Side-chain substitutions in a minibinder against a DUF4440 protein

A tryptophan on one of the target's strands is the landmark of this site, with several residues from the first turns of the binder's helix gathered around it. The target is a DUF4440 domain-containing protein from Heligmosomidae, and the binder is a 93-residue minibinder. The structures and binding outcomes here are computational predictions and have not been measured.

Target sequence: METFYSSGNIDKLIEYYHPDAVSVDKGRNIAYGIQGIKQMYSKYFGAYGPTKFEVTDEKYQGTEDYLVLHCRCKMESKIQGAEDVRIVSIWKKHDGKWLVYHEEYSDAT

Starting binder sequence: GEVQKAHRTVYLPNPDDPDDPDDPDDPDNVDVFEVDAEFEDLGGGEISFKIKVKRIKKRPSGTLSEADLLQIAILVVITLLPAFLILRARRRR

Here is the predicted structure of the unmutated complex.
Amino acid sequence: METFYSSGNIDKLIEYYHPDAVSVDKGRNIAYGIQGIKQMYSKYFGAYGPTKFEVTDEKYQGTEDYLVLHCRCKMESKIQGAEDVRIVSIWKKHDGKWLVYHEEYSDAT
Amino acid sequence: GEVQKAHRTVYLPNPDDPDDPDDPDDPDNVDVFEVDAEFEDLGGGEISFKIKVKRIKKRPSGTLSEADLLQIAILVVITLLPAFLILRARRRR
């Protein structure tokens, strides 16, 4: 049994992203590269209590150097209601490390 | 600042195996991770995070190293954080 810890700030979080990564909120917003994704994180962080996440229908595809995750994520807050999204995330192995290369979020319905 | 916490069990099934491609539900061919994450809004556009990943079950075979699998589990958690933030921003409109 193995345990791993990671901690830091937004600059540390960005280290998990490929330099050319793109994050897409389909039909709403696109963040290009590390700087765009950092701005997205900075703009959207806000104070809210815990929110329940439920991920289903996980499917992984890929090769030794690329992994693609498809999943569905339900988020529930008693005050804010429910959201249901589909996620496509592509991870690329770069210099011995797995990095987020592409993310896309769309309405599941 | 305010602290947000998430707990999640992550199931990482093996990619399709040419020798056994149609058994995605095989309970022995899955890594299982328990993940605890904390995110704190420090103000001024700064955040801090702490992520703990504990491997509960190890698949018997695979094309990925243990370090790769642990990093992938962490990336799954990190991918979910942007989804959470984006959905909250949509509600603020």

From that tryptophan, Trp98, the binder's helix runs past target Tyr16, Tyr41 and Tyr105. The binder's third strand pairs with the target backbone from Glu2 to Gly8, and its first strand lies against target Phe53, Val55 and Tyr60. Each variant is compared with the template, meaning the best design so far.

Variant 1. The binder receives Tyr11→Asp in its first strand and Asp68→Ser in its helix. Tyr11 only grazes target Tyr60, whereas Asp68 forms a salt bridge with target Lys93 and both hydrogen-bonds to and rests against Trp98. The calculation disfavors the variant. No reliable pose emerges, so the loss of Asp68's charge pairing is only a plausible cause.

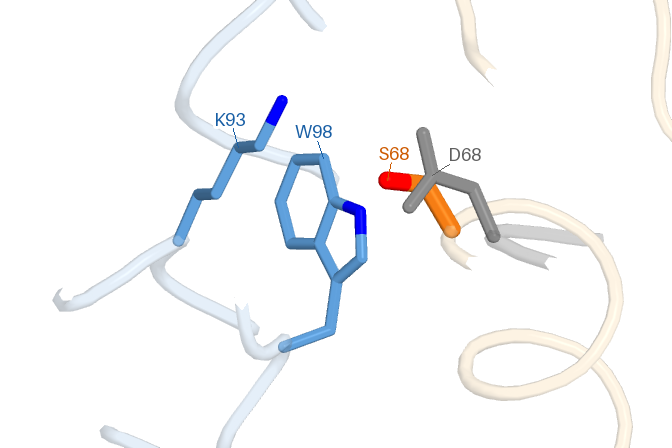
Binder Asp68→Ser near target Lys93 and Trp98, with the old side chain gray, the new one orange and target residues blue. Only one of the repeated predictions is pictured each time, with dashes for its possible hydrogen bonds; a bond that most other predictions lack is treated as absent in the text.

Variant 2. Lys52→Asn changes a third-strand residue lying across target Thr3 and Tyr5, while Asp68→Ala removes the partner of target Lys93. This is a poorer predicted binder, and its placement is uncertain. Alanine can form neither of aspartate's polar bonds, though the shorter side chain at position 52 may also contribute.

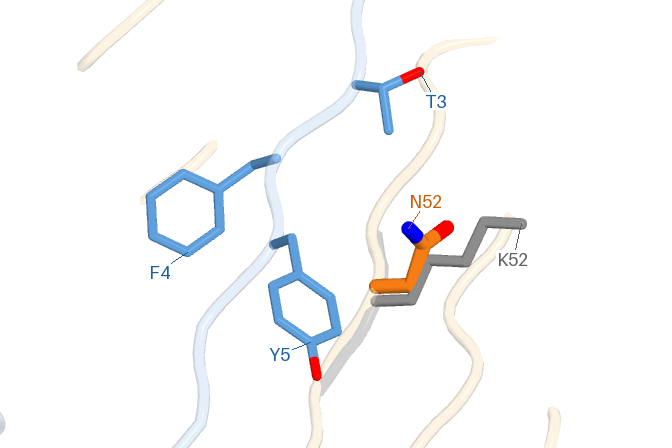
Binder Lys52→Asn beside target Thr3, Phe4 and Tyr5.

Variant 3. Ser48→Pro and Arg55→Met both fall in the third strand, where Ser48 brushes target Gly8 and Asn9, and Arg55 shares a backbone hydrogen bond with target Glu2. The modelled interaction gets much weaker, with no dependable pose. Proline lacks an amide hydrogen and restricts the backbone, so it may distort the pairing strand.

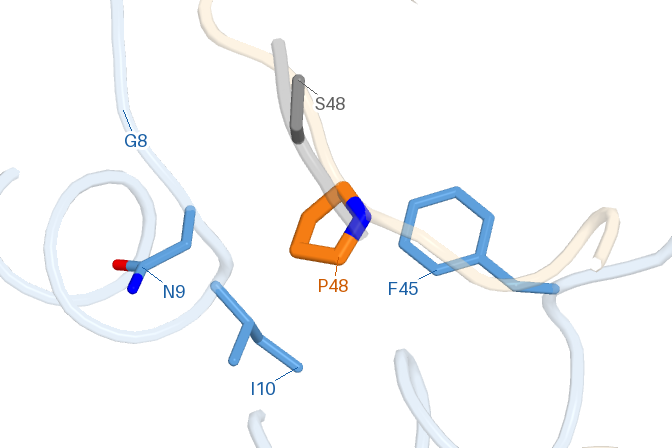
Binder Ser48→Pro, overlaid on the template's pose, with target Gly8, Asn9, Ile10 and Phe45.

Variant 4. Glu66→Tyr and Asp68→Arg replace two helix acids, the first close to the like-charged target Glu2 and the second paired with target Lys93. The calculation strongly disfavors the pair and cannot place the binder with confidence. Arginine would turn attraction to Lys93 into repulsion, which could explain a larger setback than with serine or alanine.

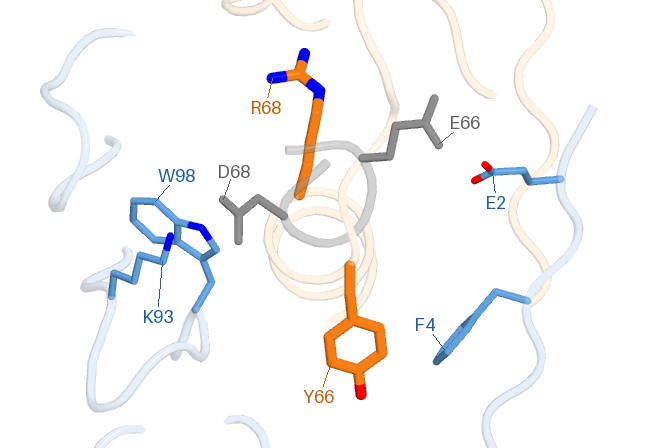
Binder Asp68→Arg and Glu66→Tyr, overlaid on the template's pose, with target Glu2, Phe4, Lys93 and Trp98.

Variant 5. Val53→Gln alters a residue whose backbone bonds to target Phe4, and Leu75→Trp alters a helix residue nestled among target Tyr16, Trp91, Trp98 and Leu99. Predicted binding is far poorer. Without a trustworthy pose, one can only suspect that tryptophan is too large for the leucine's pocket.

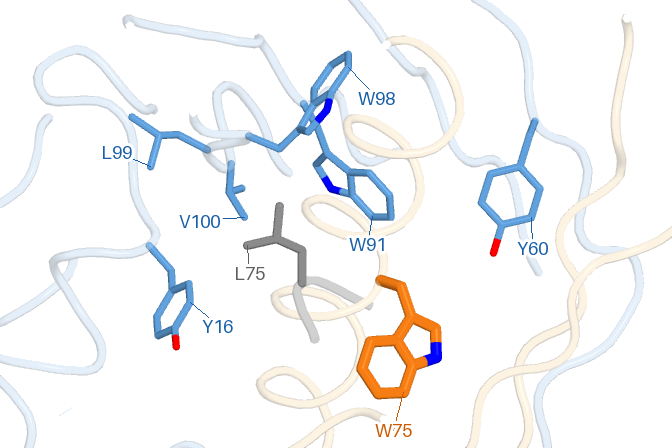
Binder Leu75→Trp, overlaid on the template's pose, among target Tyr16, Trp91, Trp98 and Leu99.

Variant 6. Gln4→Leu replaces a first-strand residue that touches target Tyr48 and hydrogen-bonds to its backbone. Pro82→Met replaces a mid-helix residue against target Tyr41 and Tyr105. The modelled interaction gets much stronger, and both substitutions enter the template. Leu4 makes no lasting contact, while Met82 keeps both tyrosines and adds target Met40. Elsewhere, binder Arg55 gains a salt bridge to target Glu2. Methionine probably fills more space and restores a helical hydrogen bond that proline cannot make, although its effect is not separated from that of Leu4.

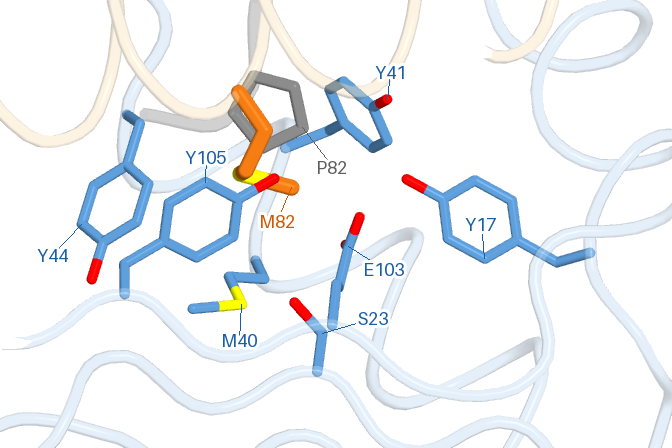
Binder Pro82→Met with target residues including Met40, Tyr41 and Tyr105.

Variant 7. Thr9→Tyr changes a first-strand residue in marginal contact with target Glu58. Thr79→Ser changes a helix residue that touches target Leu69 and Ser89 and hydrogen-bonds to Ser89 and, through its backbone, Tyr105. The result is a poorer predicted binder. Tyr9 finds no steady partner, and Ser79 keeps both hydrogen bonds and adds one to target Trp91 but loses the packing. Threonine's methyl group may be worth more here than an extra polar bond.

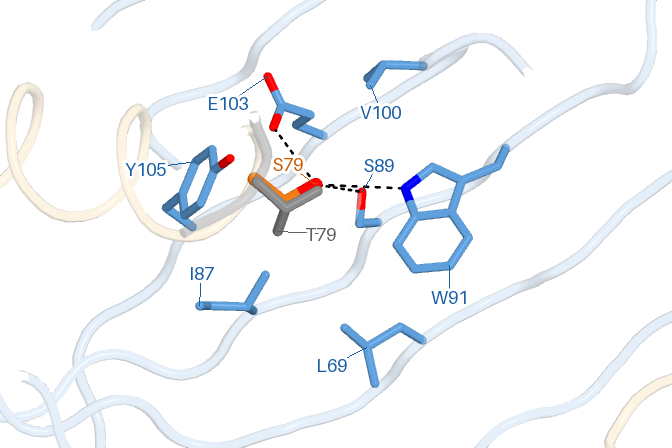
Binder Thr79→Ser near target Leu69, Ser89, Trp91 and Tyr105.

Variant 8. Leu69→Met and Ile74→Leu sit early in the helix, where binder Leu69 skims target Phe4 and Ile74 leans on target Tyr16. The modelled interaction weakens. Met69 has no stable contact, Leu74 reaches both Phe4 and Tyr16, and the bridge from binder Arg55 to target Glu2 disappears. A small shift in seating could be responsible, but the local contacts give no clear explanation.

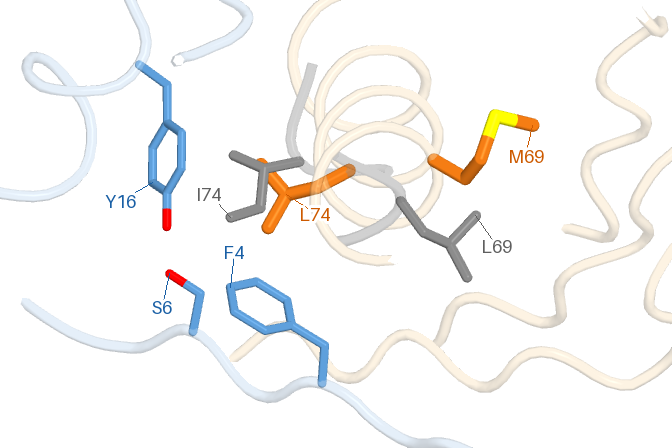
Binder Ile74→Leu and Leu69→Met with target Phe4, Ser6 and Tyr16.

Variant 9. Further along the helix come Ile78→Met and Ile86→Glu. Ile78 meets target Leu13, Tyr16 and Tyr17, and Ile86 meets target Asp25, Tyr44 and Tyr105. Predicted binding is about the same, so the template stays. Met78 keeps the same three neighbors, while Glu86 retains Tyr105 but puts a negative charge near Asp25. A new salt bridge from binder Arg90 to target Glu83 may offset that cost.

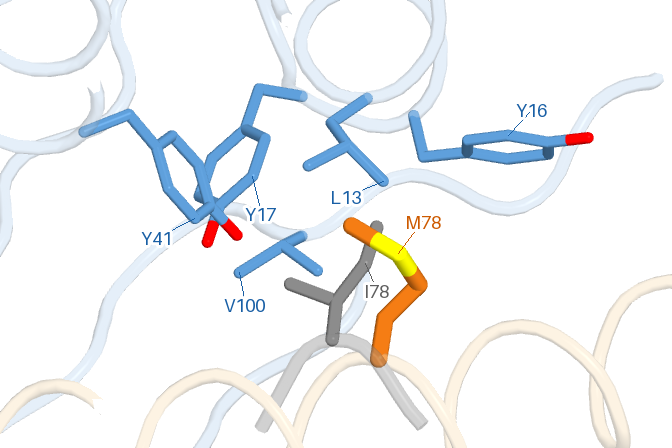
Binder Ile78→Met beside target Leu13, Tyr16 and Tyr17.

Variant 10. Lys58→Arg and Arg92→Tyr affect loops. Lys58 has no regular target partner, and Arg92 scarcely reaches target Ala47 and Gln80. The calculation shows no real preference, and neither substitution is kept. Arg58 gains a salt bridge to target Glu2, while Tyr92 holds no contact. A charge pair on a loop may add little because water competes for it.

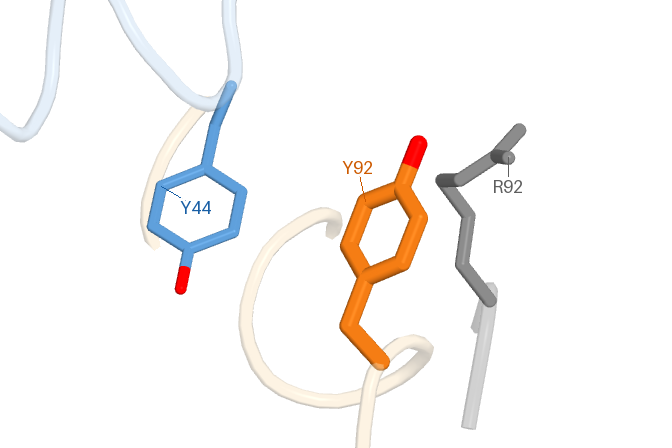
Binder Arg92→Tyr near target Tyr44, with the template overlaid on the variant's pose.

Variant 11. Ile51→Gln changes a third-strand residue paired through its backbone with target Ser6. Gln71→Leu changes a helix residue that lies against target Lys97 and Trp98 and hydrogen-bonds to the Trp98 backbone. The variant is heavily disfavored by the calculation and has no convincing pose. Leucine cannot supply that side-chain hydrogen bond, and glutamine may support the strand less well than isoleucine.

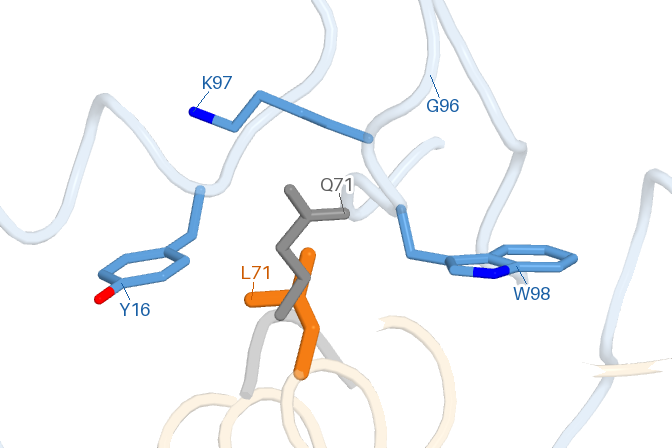
Binder Gln71→Leu with target Tyr16, Gly96, Lys97 and Trp98.

Variant 12. Glu66→Gly and Leu81→Phe are both in the helix, where Glu66 now rests on target Phe4 and Leu81 on target Tyr41. This is a better predicted binder, and it becomes the template. Gly66 hardly contacts Phe4, whereas Phe81 keeps Tyr41 and adds target Phe45 and Tyr48. A ring joining this aromatic cluster is a likely benefit, though removing the acid at position 66 may help too.

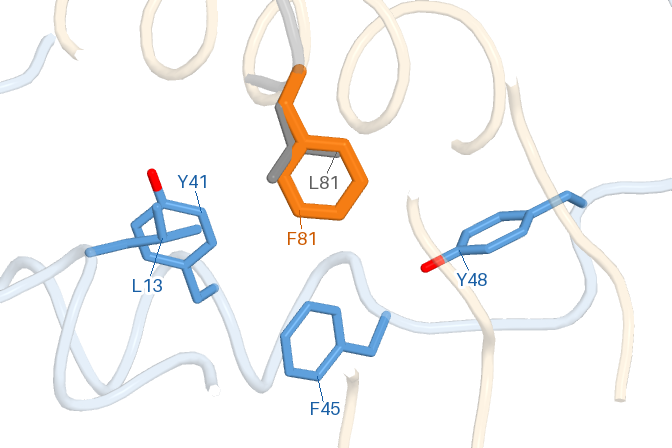
Binder Leu81→Phe among target Leu13, Tyr41, Phe45 and Tyr48.

Variant 13. The binder's own Glu2, in its first strand, touches target Tyr48, and its Ile74 touches target Tyr16. With Glu2→Gln and Ile74→Val, the modelled interaction is essentially unchanged, and the template is retained. Gln2 lets go of Tyr48 while Val74 still reaches Tyr16, suggesting that a smaller β-branched side chain suffices at position 74.

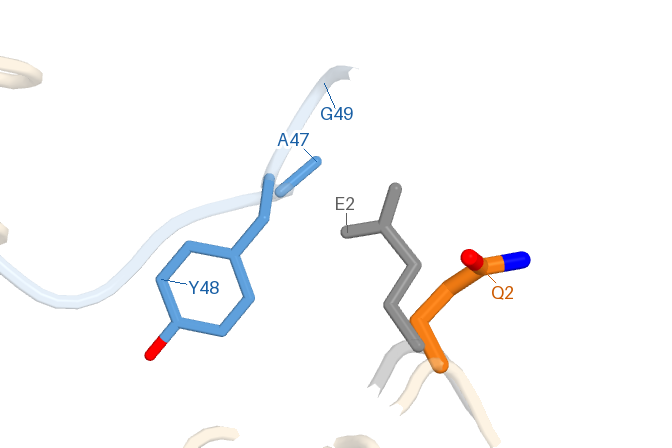
Binder Glu2→Gln near target Ala47, Tyr48 and Gly49.

Variant 14. Phe39→Tyr alters a second-strand residue at the fringe of target Leu13 and Tyr48, and Ala83→Gln alters a helix residue against target Cys73 and Tyr105. Computed binding becomes much weaker. Yet Tyr39 now packs against target Leu13 and Phe45, and Gln83 adds target Val85 and Ile87. Pressing a polar amide into a largely nonpolar space may cost more than the added contact returns.

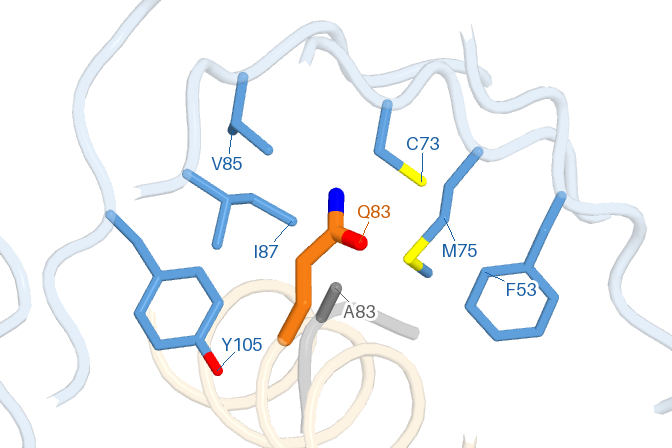
Binder Ala83→Gln with target Cys73, Val85, Ile87 and Tyr105.

Variant 15. Ile51→Trp and Lys52→Asn replace third-strand neighbors, one backbone-bonded to target Ser6 and the other lying over target Thr3 and Tyr5. The pair makes a far poorer predicted binder. Trp51 keeps the backbone bond and contacts target Ser6, Leu13 and Tyr16, but Asn52 only brushes the target strand. Binder Val10, Leu12 and Pro15 lose target Tyr60, Leu67 and Thr63 respectively, so the binder may be pushed out of its former seat.

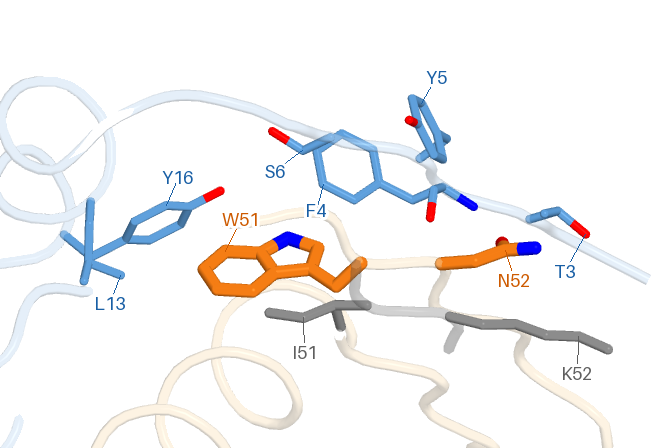
Binder Ile51→Trp and Lys52→Asn with target Thr3 to Ser6, Leu13 and Tyr16.

Variant 16. Lys52→Tyr changes the partner of target Thr3 and Tyr5, and Leu75→Tyr changes the residue enclosed by target Tyr16, Trp91, Trp98 and Leu99. The calculation disfavors this by a wide margin. Tyr52 retains only Tyr5. Tyr75 adds target Val100 and a hydrogen bond to the Trp98 backbone, but the same distant contacts are lost as in variant 15. As with tryptophan, a ring at position 75 may overfill the pocket.

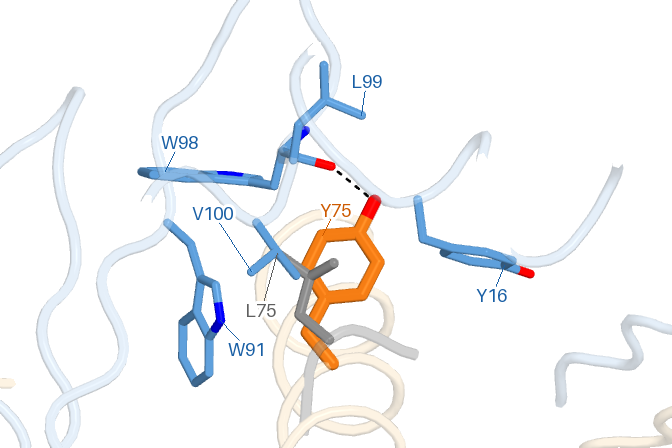
Binder Leu75→Tyr among target Tyr16, Trp91, Trp98, Leu99 and Val100.

Variant 17. Leu12→Tyr replaces a first-strand residue against target Tyr60 and Leu67, and Lys52→Trp replaces the one spanning target Thr3 and Tyr5. The modelled interaction weakens sharply. Tyr12 keeps only Tyr60 and Trp52 only Tyr5, while binder Pro15 moves from target Thr63 to Gln61 and Leu67. The bulky rings appear to fit these surfaces less well, though either could be responsible.

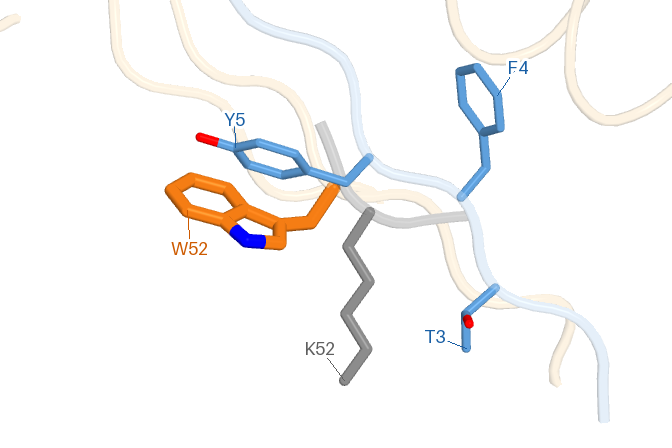
Binder Lys52→Trp beside target Thr3, Phe4 and Tyr5.

The best design overall is variant 12, which carries Gln4→Leu, Glu66→Gly, Leu81→Phe and Pro82→Met. It is a far better predicted binder than the starting design, and its interface is modelled with confidence.

Final binder sequence: GEVLKAHRTVYLPNPDDPDDPDDPDDPDNVDVFEVDAEFEDLGGGEISFKIKVKRIKKRPSGTLSGADLLQIAILVVITLFMAFLILRARRRR

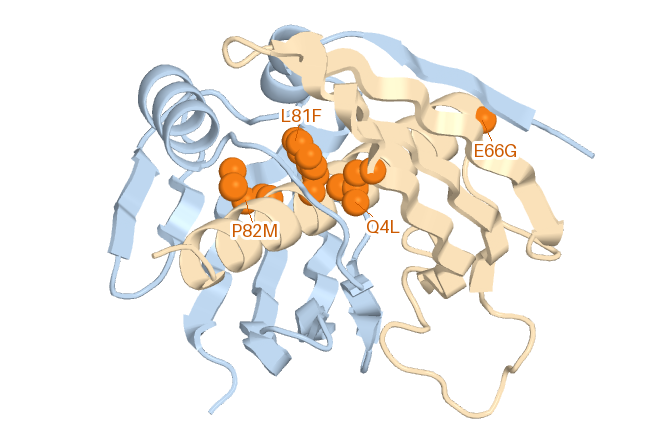
The whole final complex, with the target pale blue, the binder pale orange and the side chains that differ from the start as orange spheres.

For this target, the predictions favor a nonpolar helix face with polar anchors at both ends. In the middle they favor an aromatic ring at binder position 81, facing target Tyr41, Phe45 and Tyr48, and a flexible, helix-compatible hydrophobe such as methionine at 82. Around these, the preferred designs keep leucine at 75, threonine at 79 and a small alanine at 83. At one end, binder Asp68 pairs with target Lys93, and binder Gln71 bonds to the backbone of target Trp98. At the other, binder Arg90, never varied here, bridges target Asp25 and Asp107.

The predictions also favor an undistorted third strand paired with the target's opening residues, with lysine at 52, and a first strand that stays against target Tyr60 and Leu67. Since substitutions always come in pairs here, each single-position preference is an inference. On that basis, the changes to avoid are proline in the pairing strand, loss of the acid at 68 or the amide at 71, a large polar residue at 83, and bulky rings at 12, 51, 52 or 75, even where they add local contacts.